# Side-chain changes in a minibinder against an IS200/IS605 family transposase

The binding site on this IS200/IS605 family transposase from Gammaproteobacteria posed a mixed chemical problem. It combined a strand edge with backbone groups available for pairing, aromatic side chains spread over a sheet and neighbouring helices, and histidines and arginines that are costly to bury without polar partners.

Target sequence: MPQSLSSVSIHLVFSIKNREPLLRDTDIRKEMHAFLGGVSKKLQCPPIIVGGMEDHVHLLCQLGRTVSQADWVKELKRVSSIWVKQRTPDLATFSWQNGYGAFSVSASHSDSVRKYIAEQEAHHKNRSFQDEYRVLLRKHGMEWDERYVWE

Starting minibinder, 71 residues: MEEKTDIPLKFASLEDGYFFVMELTDQIGTVLVELQPDPDNPGGVIFTVRVPTRFADLVRKMYDLFIELRR

Modelled complex:
């Protein structure tokens, strides 16, 4: 089946471990986005756009045929972590979280996702809500160890 | 092959949905999502998250807390 002739885009989101805002410096942040785009292109997953904020990144890319999604993400994280740790002593402890969100993006949604990523800094979030939600989760996490996830 | 469950979740914005999914990845690791516009709410989105079935109740409880806080 020549499914590989169809253009399929993947939107990838992953965060710095513990949501540390280690990309607060906007020059380093833009360098990270450019680095990830370059690595993705070399892996035959050409980027449409790369963006993000101080604690996470967004990549919208075409998924190539020569690597699995898992290997693509693993390599992106591996090389970018090595690069950023060498960029400045302040980032020597940089680590990406394990795991990622991956969104299959249809041609009809590609422009909306691209615009969101391009405008993300202008859409800066309700930090009060996000902090409160994390507190709420932590409160319930103390009642939710893995044994209590059973019905 | 681990059994998976699809859970459709509504959000008022892409930003809310991405934040929720990032929090979910902290708890359970990799999350696969299908994105659709919400036909009932302009600007809204539906994230259908595909997770191992053993985490389905956790996802639903996290979402219930998210919606409760939004009130």
């Amino acid at each position: 089946m020549p499914q590989s002739l169809s253009s399929v885009s993947i939107h990838l989101v992953f965060s710095i471990k513990n949501r540390e805002p280690l990309l607060r410096d906007t020059d380093i942040r833009k360098e990270m986005h450019a680095f990830l785009g370059g690595v993705s292109k070399k892996l035959q997953c050409p980027p449409i756009i790369v963006g993000g904020m101080e604690d996470h990144v967004h990549l919208l890319c075409q998924l190539g045929r020569t690597v699995s999604q898992a290997d693509w993400v693993k390599e992106l994280k591996r090389v970018s972590s090595i690069w950023v740790k060498q960029r400045t002593p302040d980032l020597a402890t940089f680590s990406w979280q394990n795991g990622y969100g991956a969104f299959s993006v249809s041609a009809s949604h590609s422009d909306s996702v691209r615009k969101y990523i391009a405008e993300q800094e202008a859409h800066h979030k309700n930090r009060s809500f996000q902090d409160e939600y994390r507190v709420l989760l932590r409160k319930h996490g103390m009642e939710w160890d893995e044994r209590y996830v059973w019905e | 092959m681990e059994e998976k469950t699809d859970i459709p979740l509504k959000f008022a914005s892409l930003e809310d949905g991405y934040f929720f999914v990032m929090e979910l990845t902290d708890q359970i690791g990799t999350v696969l999502v299908e994105l659709q516009p919400d036909p009932d709410n302009p600007g809204g989105v539906i994230f259908t998250v595909r997770v191992p079935t053993r985490f389905a109740d956790l996802v639903r409880k996290m979402y219930d807390l998210f919606i409760e806080l939004r009130r």

All structures and binding outcomes described here were computed, not measured.

In the starting model, the binder's second strand paired with target residues Tyr100, Ala102 and Ser104. Its first helix ran across the target's Tyr116, Phe103 and Arg19, and its second helix lay against the target's Phe129 and Tyr133. Each mutant was made from the running best, initially the starting design, and compared with it.

## The acidic patch and the second helix

For the D26E mutant, predicted affinity stayed about level with the running best. Binder Asp26, on the first helix, had formed a salt bridge with target Arg19, whereas the longer glutamate only grazed the target's Asn18, Arg19 and Gln97. A new salt bridge between binder Glu15 and target Lys125 may have offset the loss. The change was not kept.

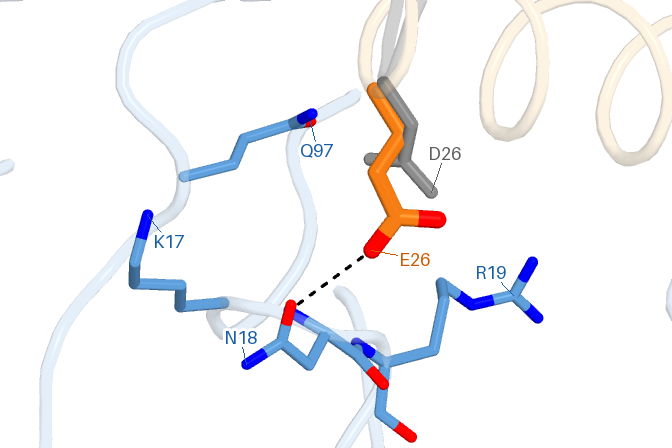
D26E is shown with target Lys17, Asn18, Arg19 and Gln97, with the old side chain in gray, the new one in orange and target residues in blue. Only one of the repeated predictions is pictured each time, with dashes for its possible hydrogen bonds; only those that persist from model to model count as bonds in the text.

R70M read as a probable large loss in predicted affinity. Binder Arg70, at the end of the second helix, had rested against target Phe129, and with methionine the binder could not be placed reliably. An arginine can lay its charged group over an aromatic ring, which methionine cannot mimic, but this contact alone hardly explained so large an effect.

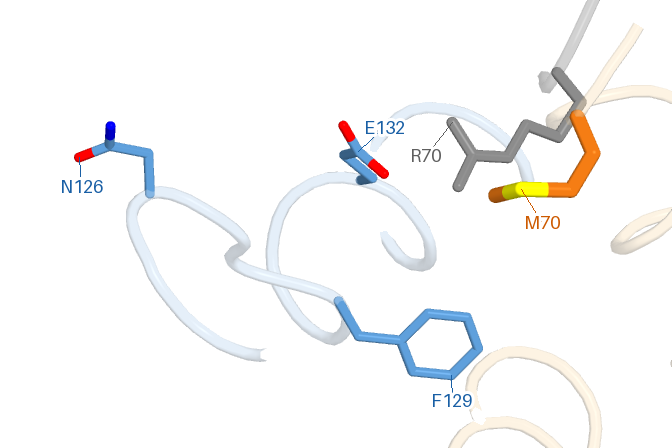
R70M is shown with target Asn126, Phe129 and Glu132.

Between the running best and the K61R mutant, neither was the better predicted binder. Binder Lys61, on the second helix, had no consistent partner, while arginine reached target Met142. Contacts also appeared from binder Gln27, Pro52 and Leu65 to target Glu143, Trp150 and Met142, respectively. These peripheral additions apparently counted for little, and Lys61 stayed.

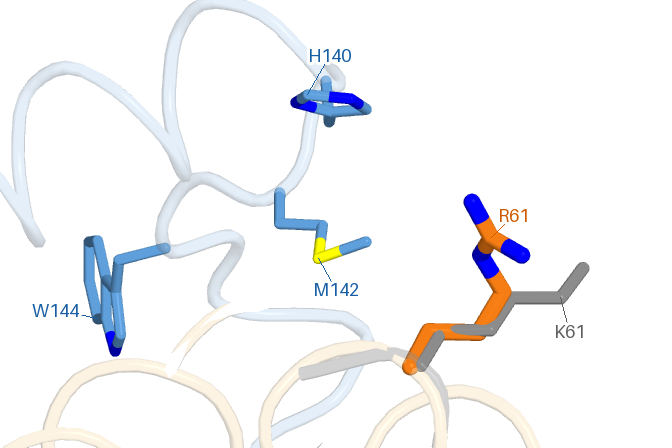
K61R is shown with target His140, Met142 and Trp144.

The complex bearing E23W+D26Y was predicted to be looser than that of the running best. Binder Glu23 had formed salt bridges with target Arg19 and Arg134, and binder Asp26 had shared the first of these arginines. The mutant had no dependable binding geometry. Replacing both acids with bulky aromatics plausibly left the arginines without counter-charges, although the two changes could not be judged separately.

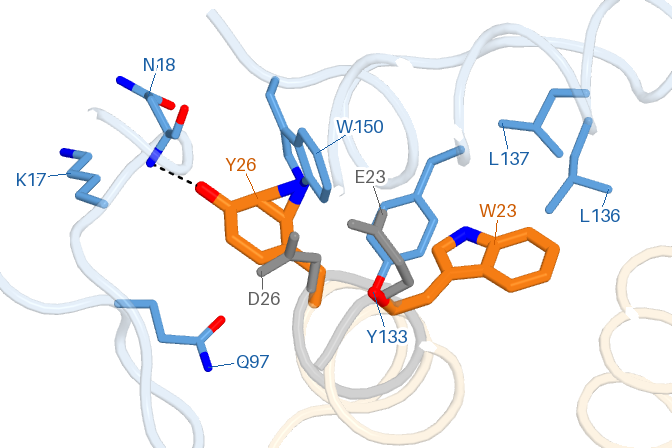
E23W+D26Y is shown with target Lys17, Asn18, Gln97, Tyr133, Leu136, Leu137 and Trp150.

For L58M, computed affinity remained essentially unchanged. Binder Leu58, on the second helix, had made no persistent contact, and methionine merely brushed target Met142. Exchanging similar hydrophobic residues at the rim probably buried little extra surface, and the starting design remained the running best.

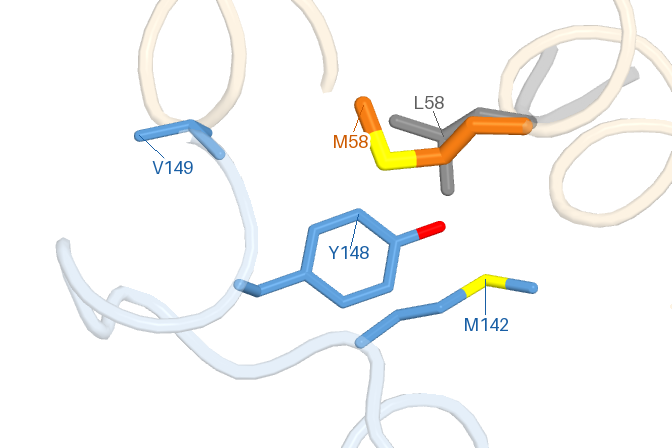
L58M is shown with target Met142, Tyr148 and Val149.

## The binder's strands and first helix

F47Y registered as a large loss in predicted affinity. Binder Phe47, on the third strand, had sat against target Phe103, and the tyrosine mutant yielded no trustworthy model of the complex. Since tyrosine adds only a hydroxyl, the likely inference was that this nonpolar spot lacked the room or the hydrogen-bond partner for it.

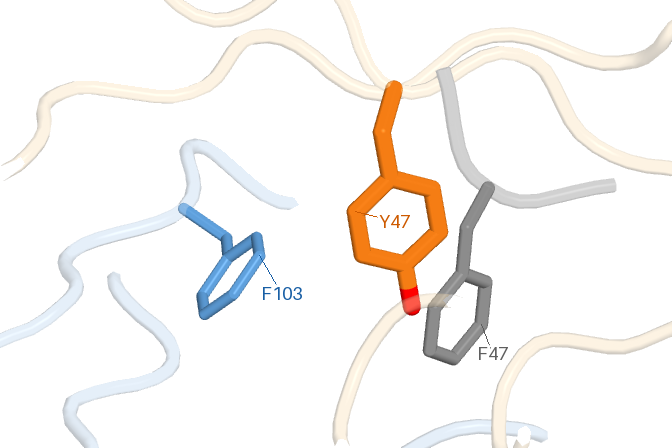
F47Y is shown with target Phe103.

Of the running best and the E15V+V31N mutant, the better predicted binder was the running best. Binder Glu15, on the first helix, had touched target Tyr116 and Lys125, and the backbone of binder Val31 had paired with target Tyr100 and Ala102. The mutant's placement was uncertain. Valine suits helices less than glutamate does, and asparagine suits strands less than valine does, so either change could have been responsible.

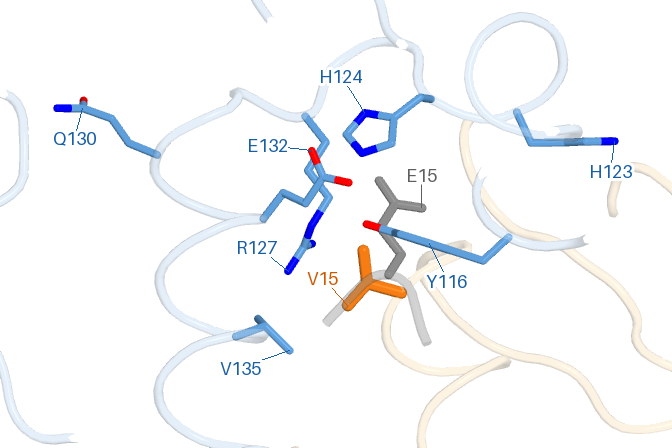
E15V is shown with nearby target residues, including Tyr116, His123, His124 and Arg127.

The modelled complex bearing E23D was about as tight as that of the running best. Binder Asp23 retained the salt bridges to target Arg19 and Arg134 and the contact with target Tyr133, giving up only the packing against Arg134. Charge therefore seemed to matter more than length here. Glu23 was retained in the binder.

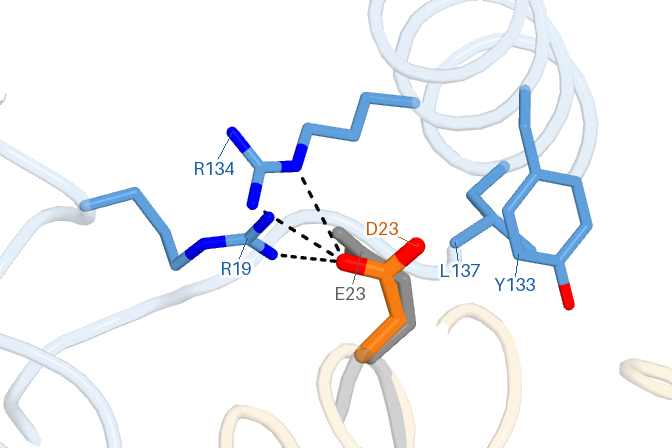
E23D is shown with target Arg19, Tyr133, Arg134 and Leu137.

For Y18V, predicted affinity rose sharply. Binder Tyr18, on the first helix, had hydrogen-bonded to target His11 and pressed against the target's His11, His58, Phe103 and Tyr116. Valine kept only Phe103 and Tyr116, yet binder Leu14, Gln27 and Leu65 gained contacts with target Val113, Glu143 and Met142, respectively. The smaller side chain may have let the binder settle more closely, outweighing the lost hydrogen bond. This mutant became the running best.

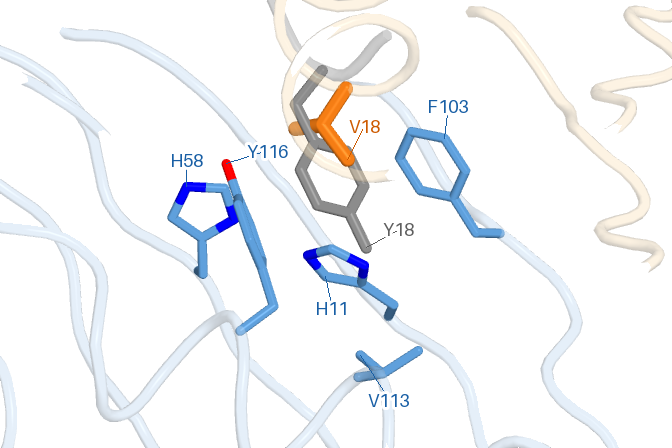
Y18V is shown with target His11, His58, Phe103, Val113 and Tyr116.

F20L+F47Y amounted to a steep loss in computed affinity. Binder Phe20, on the first helix, had only skimmed target Tyr133, while binder Phe47 had met target Phe103. No reliable arrangement emerged for the mutant. F47Y alone had been similarly damaging in the starting design and could account for the result, leaving the effect of F20L unknown.

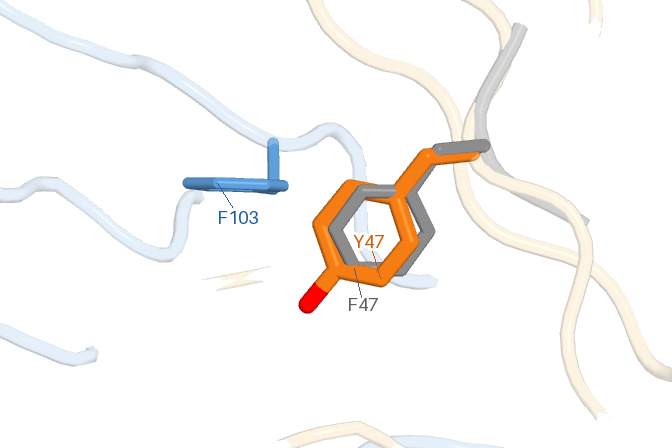
F47Y is shown with target Phe103, with the mutant superimposed on the earlier design's pose.

Between the running best and E15S+R70W, the running best was by far the better predicted binder. Binder Glu15 and Arg70 had leaned on target Tyr116 and Phe129, respectively, and the mutant could not be positioned with confidence. Both positions had been changed in earlier unfavorable mutants. The R70M result made loss of the arginine a plausible cause, without excluding a cost from serine.

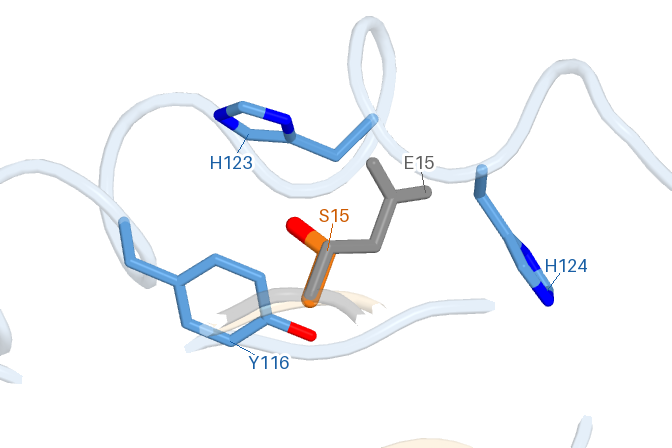
E15S is shown with target Tyr116, His123 and His124, with the mutant superimposed on the earlier design's pose.

The complex bearing L14Y was predicted to be tighter than that of the running best. Binder Leu14, one helical turn from Val18, had contacted target Val113 and Tyr116. Tyrosine preserved both contacts and added packing and a hydrogen bond to target His11, although binder Gln27 lost touch with target Glu143. The histidine thus regained a tyrosine partner, apparently from a position with more room for the ring. L14Y was carried forward with Y18V.

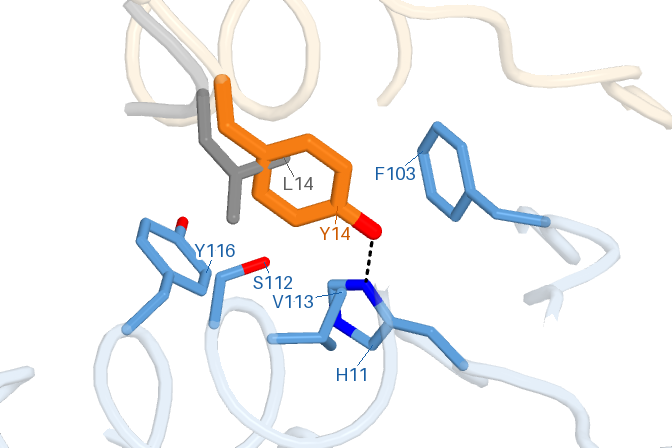
L14Y is shown with target His11, Phe103, Ser112, Val113 and Tyr116.

For D26E on this new background, predicted affinity again stayed level. Binder Asp26 had by now both a salt bridge to target Arg19 and a hydrogen bond to target Gln97. Glutamate kept the bridge and lay against the arginine but lost the hydrogen bond. The trade appeared roughly even, and aspartate stayed.

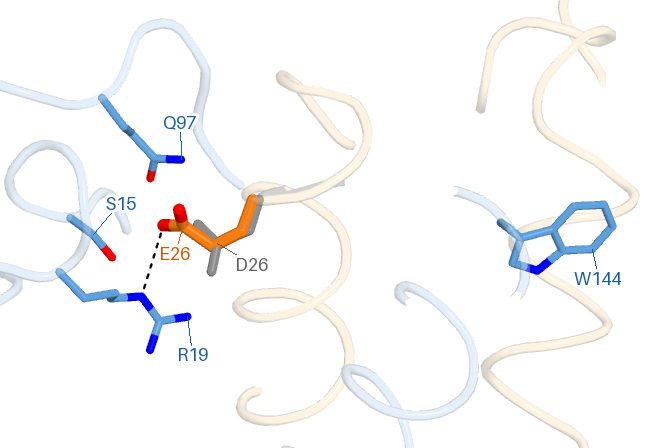
D26E is shown with target Ser15, Arg19, Gln97 and Trp144.

## Nonpolar surfaces around target Phe103 and Leu136

Y14L+L65E read as a large loss in predicted affinity. Returning binder position 14 to leucine removed the interactions with target His11. On the second helix, binder Leu65 had nestled against target Leu136 and His140, whereas glutamate found no stable partner. The binder also shifted: its Glu23 lost contact with target Tyr133, and its Met62 lost a backbone hydrogen bond to that tyrosine and packing against target Leu137. Undoing L14Y presumably explained part of the loss, and a charge facing a largely nonpolar patch may have added to it.

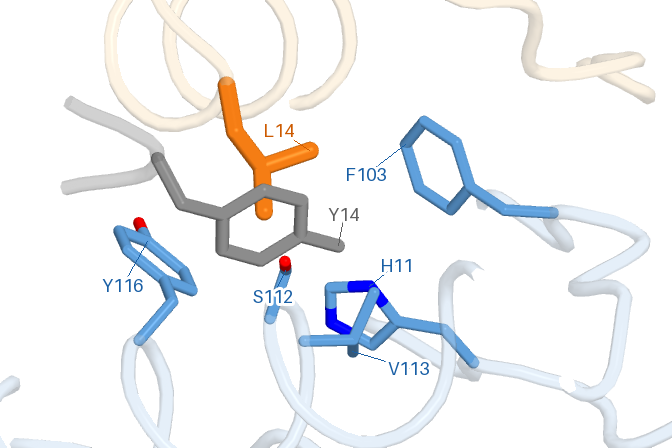
Y14L is shown with target His11, Phe103, Ser112, Val113 and Tyr116.

Of the running best and Y14M+V18Y, the running best was predicted to bind much better. Binder Met14 touched only target Val113, losing the target's His11 and Tyr116. Binder Tyr18 recovered its original contacts, including the hydrogen bond to target His11, and binder Gln27 gained a hydrogen bond to the backbone of target Glu143. Bonding to the histidine was evidently not sufficient. In line with the single changes, the ring seemed to fit better at position 14 than at 18.

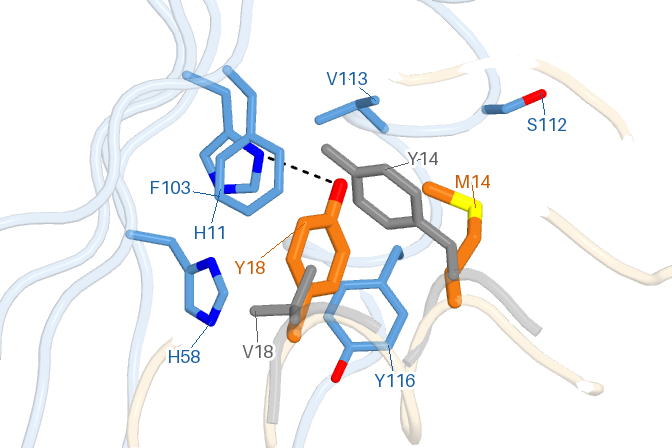
Y14M+V18Y is shown with target His11, His58, Phe103, Ser112, Val113 and Tyr116.

The complex bearing F47L+K61R was predicted to be tighter than that of the running best. Binder Leu47 met target Phe103 as phenylalanine had, and binder Arg61 met target Met142 as lysine did on this background. The new contact lay elsewhere, between binder Tyr14 and target Phe103. A smaller residue at position 47 may have allowed these rings to approach, which would also fit the poor results with the larger tyrosine. K61R had been neutral earlier, but F47L was never tested alone, so the gain belonged to the pair. Both were kept.

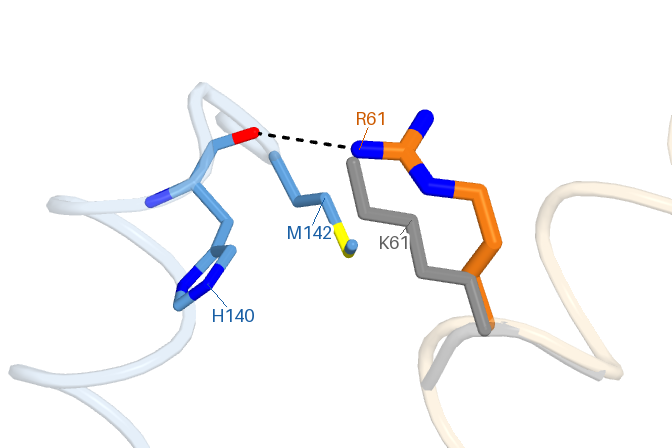
K61R is shown with target His140 and Met142.

## The whole interface

The best design overall carried L14Y+Y18V+F47L+K61R. It had a confidently modelled interface and was predicted to bind far better than the starting design.

Final sequence: MEEKTDIPLKFASYEDGVFFVMELTDQIGTVLVELQPDPDNPGGVILTVRVPTRFADLVRRMYDLFIELRR

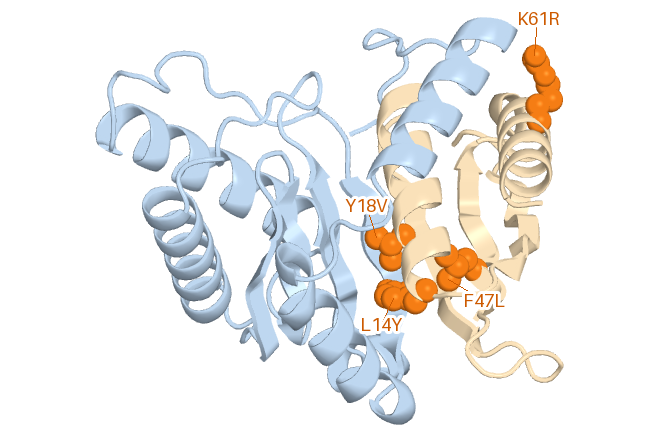
The final complex is shown with the target in pale blue, the binder in pale orange and the side chains that differ from the start as orange spheres.

The predictions favored a close fit around target His11, Phe103 and Tyr116 over sheer bulk. The preferred binder had a tyrosine at position 14 to hydrogen-bond with the histidine, a small nonpolar valine at 18, and a nonpolar residue at 47, where leucine did best in combination with Arg61. Acids at binder positions 23 and 26 complemented target Arg19 and Arg134, and either aspartate or glutamate served.

The favored models also retained the backbone pairing of binder Val31 and Val33 with the target's strand edge, binder Leu65 against target Leu136 and His140, and binder Arg70 against target Phe129. The binder's Phe19, Met62, Phe66 and Leu69 covered the target helix around Tyr133, although they were never varied. Single conservative changes at binder rim positions 58 and 61 made little difference.

In the binder, the predictions argued against tyrosine at 18 or 47 and against replacing Arg70. Less certainly, because the evidence came from paired changes, they also disfavored aromatics in place of the acidic pair, a negative charge at 65, and changes at 15 and 31 that suit the local helix or strand poorly.